Target, a eukaryotic protein tyrosine phosphatase: MFGRHKFVPPEKYGMVEDDVYRFAIPTDLNFPFLDRLGLRAVLVLDSEPIQDSFRFFLEDRGIKLIQTEQDKEDPFKNPWNPIRENVIIDALSALLEKKNYPIAVMCSLGRHRTGTVIGCLRKLQRWNLTSIFEEYRRFAGKPNLLHEQFIELFDTDLVDIPDNGPSWL

Starting design, an 85-residue minibinder: NILEQYARGFFKQEFGDEVAEELMKELKRIVKENEDIEEIIEKLKEAIEEVAAKHGVELTDELQRQLKIFLHTAEKLLERMRANQ

The site on the target has two parts. A loop presents Trp80, Pro82, Ile83 and Arg84, with Glu85 just beyond it, and a helical surface presents Leu145, Leu146, Gln149, Phe150, Leu153 and Leu158. The binder's helix 1 lies mainly against the loop, and its helix 4 mainly against the helical surface.

All structures and binding outcomes here are computed, and none has been measured. Each candidate carries one edit to the binder and is compared with the reference, the best design so far, which at first is the starting design.

## Lys12 to Gln

Changing Lys12 to Gln in helix 1 makes predicted binding much weaker. The lysine has no consistent contact with the target, yet the candidate cannot be placed reliably at the site. The edit removes a positive charge, but the contacts do not explain the loss.

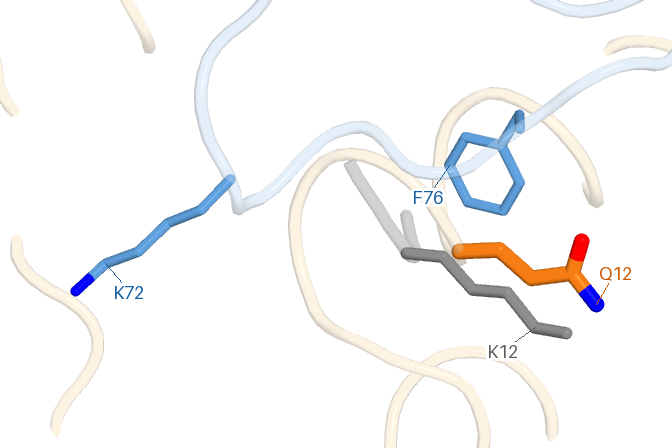
The Lys12 to Gln edit with target Lys72 and Phe76, showing the old side chain in gray, the new one in orange and target residues in blue. Here and below, any dashes link polar atoms that lie close in one sampled model; a bond that most other predictions lack is treated as absent in the text.

## Thr73 to Val

With Thr73 changed to Val in helix 4, predicted binding is far weaker. The threonine rests against target Leu146, whereas the candidate has no dependable bound arrangement. Valine is nearly the same shape but has a methyl in place of the hydroxyl, so the polar group may matter even beside a leucine.

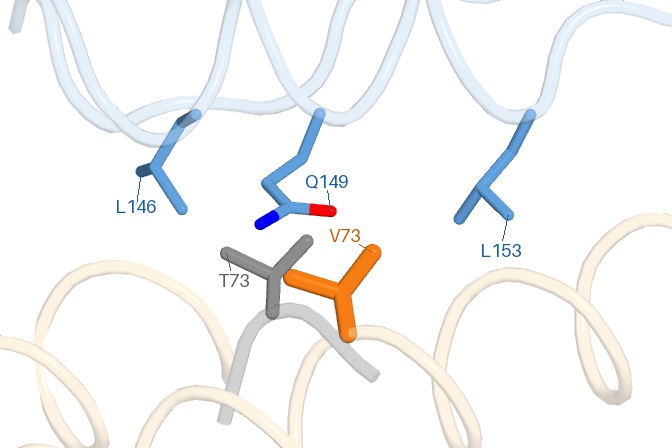
The Thr73 to Val edit with target Leu146, Gln149 and Leu153.

## Arg80 to Gln

Replacing Arg80 with Gln in helix 4 leaves predicted binding about the same. Arginine lies against target Leu145, which the shorter glutamine only grazes, and binder Tyr6 gains contact with target Pro82. The arginine's contact appears dispensable, but the edit offers no advantage and is not kept.

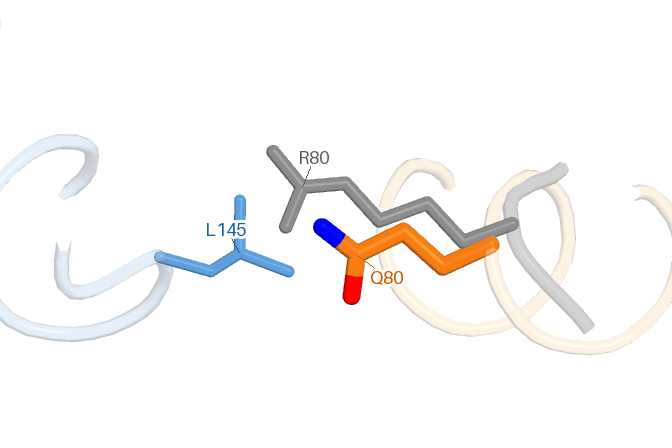
The Arg80 to Gln edit with target Leu145.

## Arg65 to Lys

Predicted binding is much weaker when Arg65 in helix 4 becomes Lys. Arginine forms a salt bridge with target Glu85 and packs against both it and Leu158. With lysine, the binder's placement is uncertain. Since the charge is preserved, the position probably depends on arginine's reach or its flat guanidinium group, which can donate several hydrogen bonds.

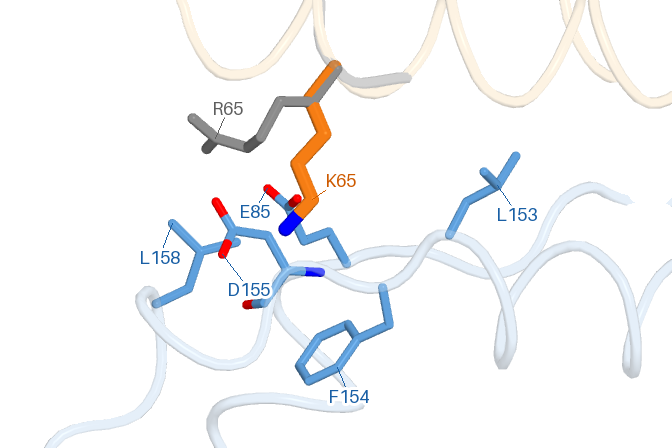
The Arg65 to Lys edit, overlaid on the earlier design's pose, with target Glu85, Leu153, Phe154, Asp155 and Leu158.

## Glu62 to Gln

Editing Glu62 to Gln in helix 4 gives stronger predicted binding. The glutamate sits close to target Glu85, bringing two negative charges together. Glutamine, similar in size but neutral, makes only marginal contact there, so relief of repulsion is the likely benefit. Binder Tyr6 also picks up target Pro82, though it did so in the Arg80 candidate without an overall gain. This candidate becomes the reference.

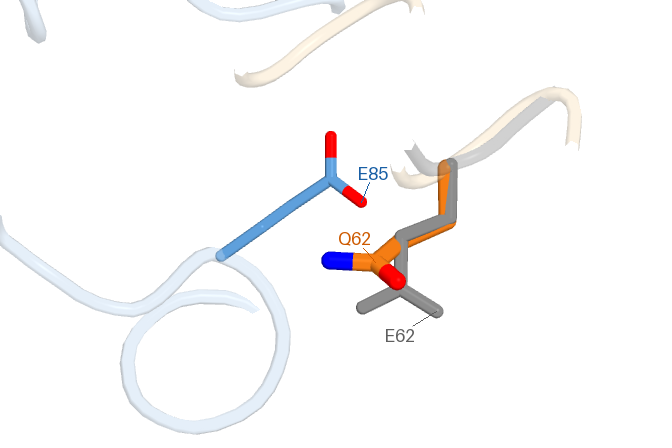
The Glu62 to Gln edit with target Glu85.

## Tyr6 to Ile

The candidate with Tyr6 changed to Ile in helix 1 has far weaker predicted binding. Tyrosine touches target Trp80, Pro82 and Leu146, spanning both parts of the site. Isoleucine yields no trustworthy complex, perhaps because a short, branched side chain lacks the reach of the ring and its hydroxyl.

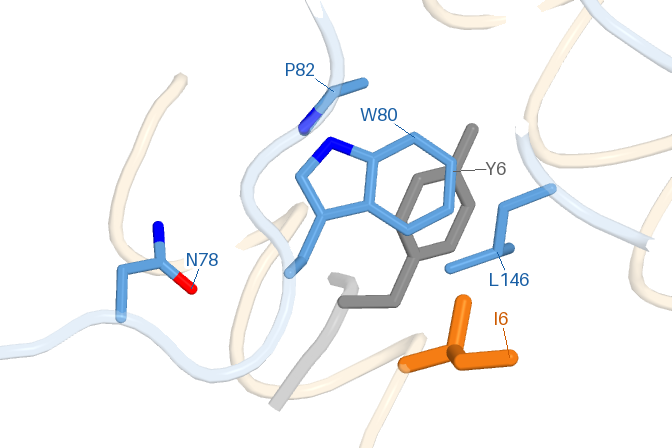
The Tyr6 to Ile edit with target Asn78, Trp80, Pro82 and Leu146.

## Ile2 to Pro

When Ile2 becomes Pro at the start of helix 1, predicted binding is stronger. Both residues lie against target Trp80. Binder Gln5 gains a hydrogen bond to that tryptophan, while binder Tyr6 loses contact with it and binder Lys76 loses a hydrogen bond to target Gln149.

Proline disrupts the middle of a helix but suits its first turn, where backbone amides have no helical partner. It may steady this end, although the mixed contact changes do not settle the cause. The new reference carries Pro2 and Gln62.

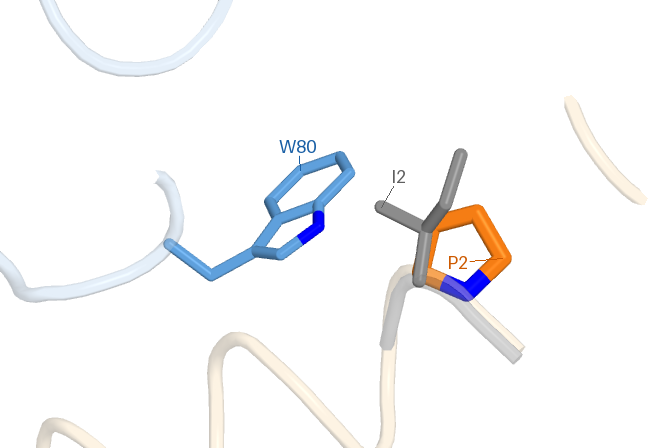
The Ile2 to Pro edit with target Trp80.

## Gln5 to Ile

Exchanging Gln5 for Ile in helix 1 weakens predicted binding. Glutamine both packs against target Trp80 and hydrogen bonds to it. Isoleucine keeps only the packing, which suggests that added hydrophobicity does not repay the lost bond.

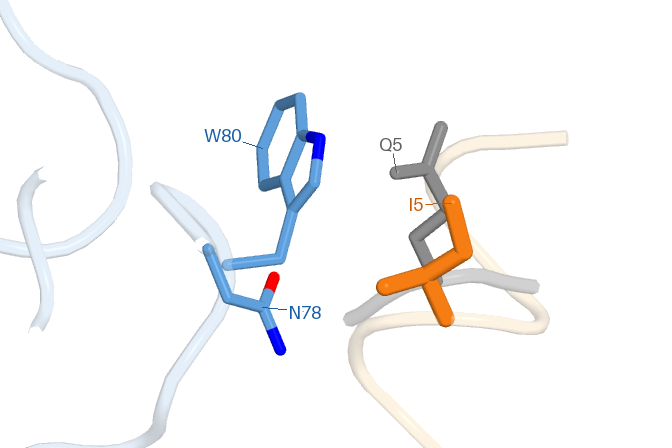
The Gln5 to Ile edit with target Asn78 and Trp80.

## Gln66 to His

With His in place of Gln66 in helix 4, predicted binding is much weaker. Glutamine hydrogen bonds to the backbone of target Ile83, and the candidate has no well-defined position on the target. A backbone partner has little freedom to adjust, and histidine's rigid ring may be unable to meet it as the flexible amide does.

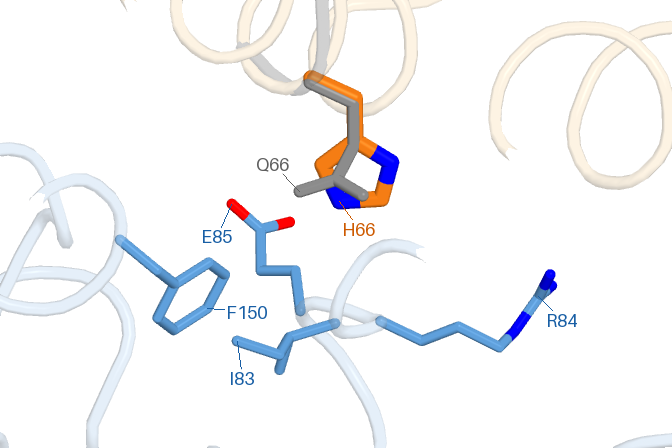
The Gln66 to His edit, overlaid on the earlier design's pose, with target Ile83, Arg84, Glu85 and Phe150.

## Leu77 to Phe

Changing Leu77 to Phe in helix 4 leads to far weaker predicted binding. Leucine contacts target Leu145, and phenylalanine reaches Trp80 as well. However, binder Thr73 loses its packing against target Leu145 and Leu146. The larger ring seems to win its own contact by holding a neighbor off the surface.

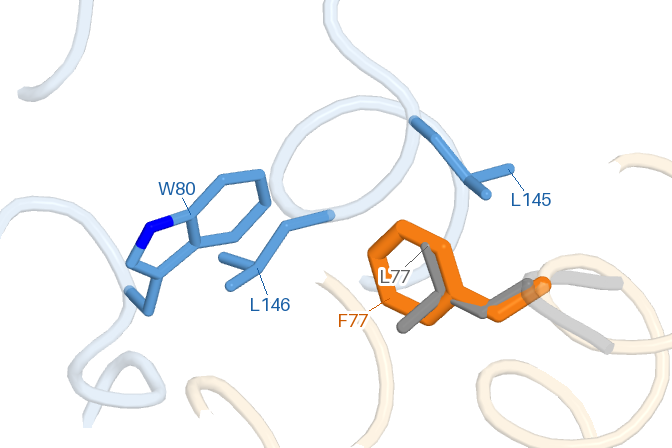
The Leu77 to Phe edit with target Trp80, Leu145 and Leu146.

## Thr73 to Phe

Predicted binding is much weaker after Thr73 in helix 4 is edited to Phe. In the reference, threonine nestles against target Leu145 and Leu146, but the candidate cannot be docked with confidence. Together with the valine result, this suggests a need for threonine's hydroxyl, with bulk a possible further problem for phenylalanine.

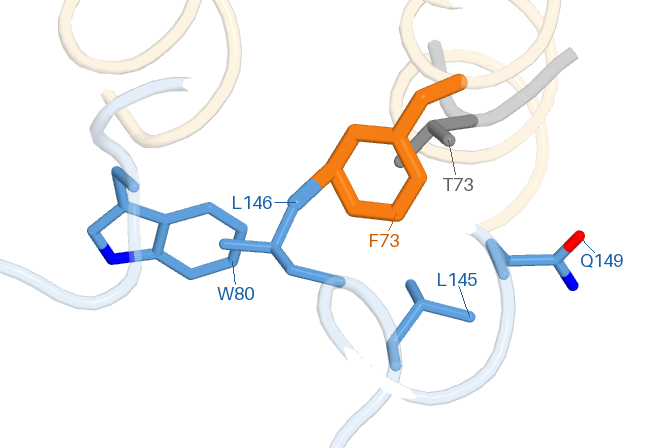
The Thr73 to Phe edit with target Trp80, Leu145, Leu146 and Gln149.

## Gln13 to Phe

Substituting Phe for Gln13 in helix 1 makes predicted binding weaker. Both side chains lie against target Pro82 and Arg84, but binder Thr73 loses contact with target Leu145. The ring finds no new partner and may shift the binder enough to loosen packing along the other helix.

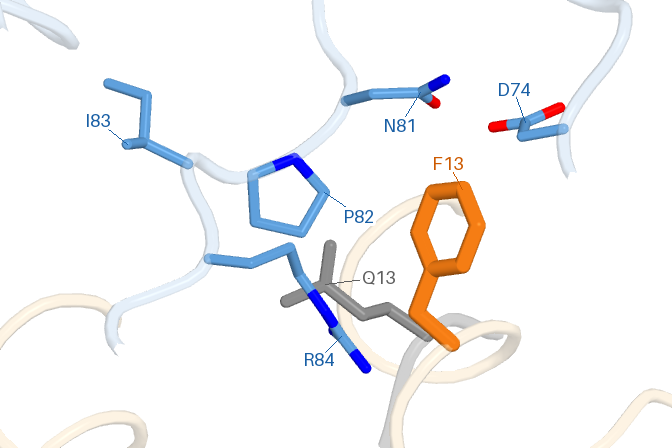
The Gln13 to Phe edit with target Asp74, Asn81, Pro82, Ile83 and Arg84.

## Tyr6 to Phe

When Tyr6 in helix 1 becomes Phe, predicted binding is far weaker. Tyrosine now contacts target Pro82 and Leu146, and phenylalanine retains only Leu146. Binder Thr73 also comes away from target Leu145. Both replacements tried here lack the hydroxyl, so it probably helps seat the residue, although no hydrogen bond from it to the target is evident.

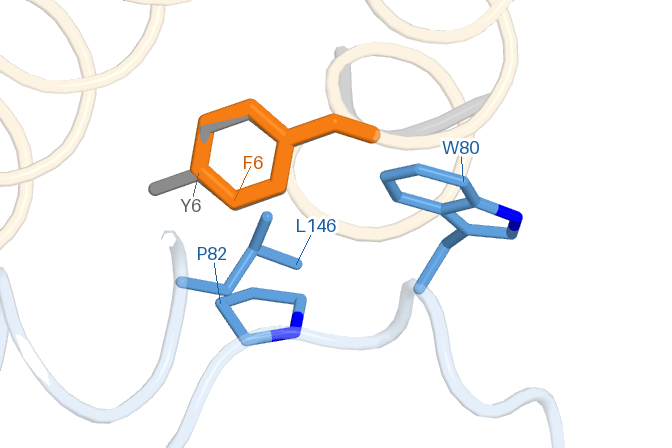
The Tyr6 to Phe edit with target Trp80, Pro82 and Leu146.

## Gly9 to Ala

Editing Gly9 to Ala in helix 1 strengthens predicted binding. Glycine only brushes target Asn81 and Pro82, whereas alanine packs against Trp80, and binder Tyr6 regains its contact with that tryptophan. The methyl plausibly fills a small gap, and alanine also favors a helix more than glycine does. Ala9 joins Pro2 and Gln62 in the reference.

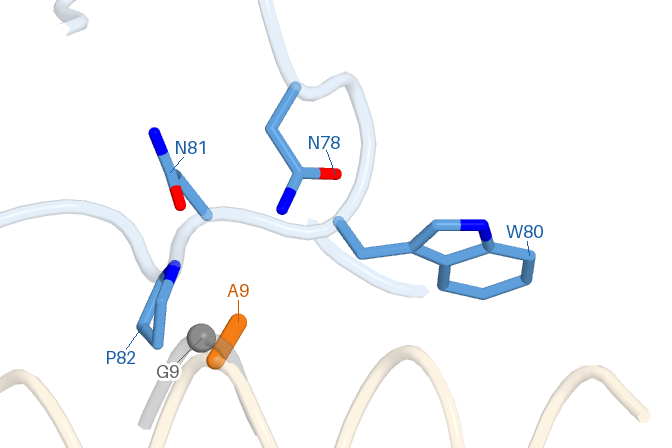
The Gly9 to Ala edit with target Asn78, Trp80, Asn81 and Pro82.

## Phe10 to Tyr

With Phe10 changed to Tyr in helix 1, predicted binding is essentially unchanged. Either ring lies against target Pro82, and the added hydroxyl finds no new target partner. The reference keeps Phe10.

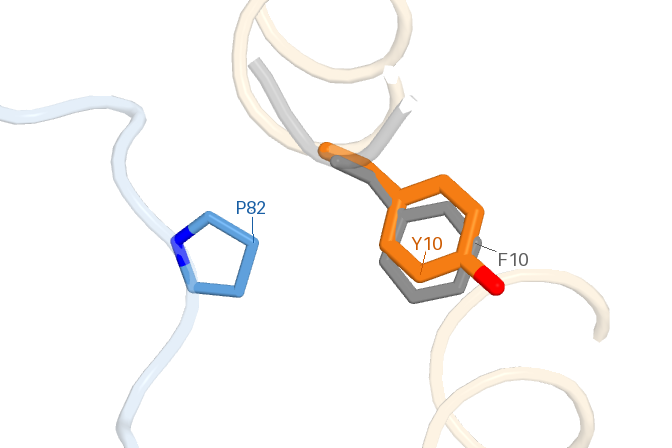
The Phe10 to Tyr edit with target Pro82.

## What the target wants

The best design combines Ile2 to Pro, Gly9 to Ala and Glu62 to Gln. Its predicted binding is much stronger than that of the starting design, and its interface is modeled with confidence.

Final design: NPLEQYARAFFKQEFGDEVAEELMKELKRIVKENEDIEEIIEKLKEAIEEVAAKHGVELTDQLQRQLKIFLHTAEKLLERMRANQ

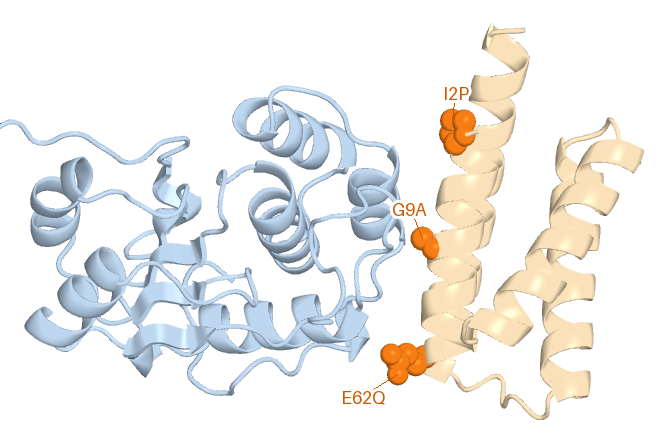
The final complex, with the target in pale blue, the binder in pale orange and the side chains that differ from the start as orange spheres.

On helix 1, the predictions favor surrounding target Trp80 with Pro2, a hydrogen-bonding Gln5, a small Ala9 and Tyr6, which also reaches target Leu146 and appears to need its hydroxyl. Against target Pro82, binder position 10 accepts either Phe or Tyr, while position 13 does better with Gln than Phe.

On helix 4, they favor Arg65 paired with target Glu85, a neutral residue nearby at position 62, and Gln66 bonded to the backbone of target Ile83. Binder Thr73 and Leu77 suit the surface around target Leu145, while binder Arg80 is more tolerant. Binder Ile69, His72 and Lys76 also cover the helical surface, but remain untested.

The predictions argue against a negative charge beside target Glu85, against phenylalanine at binder positions 13, 73 and 77, and against removing the polar groups at positions 5, 6 and 73. They also favor keeping binder Lys12, for reasons the contacts do not reveal.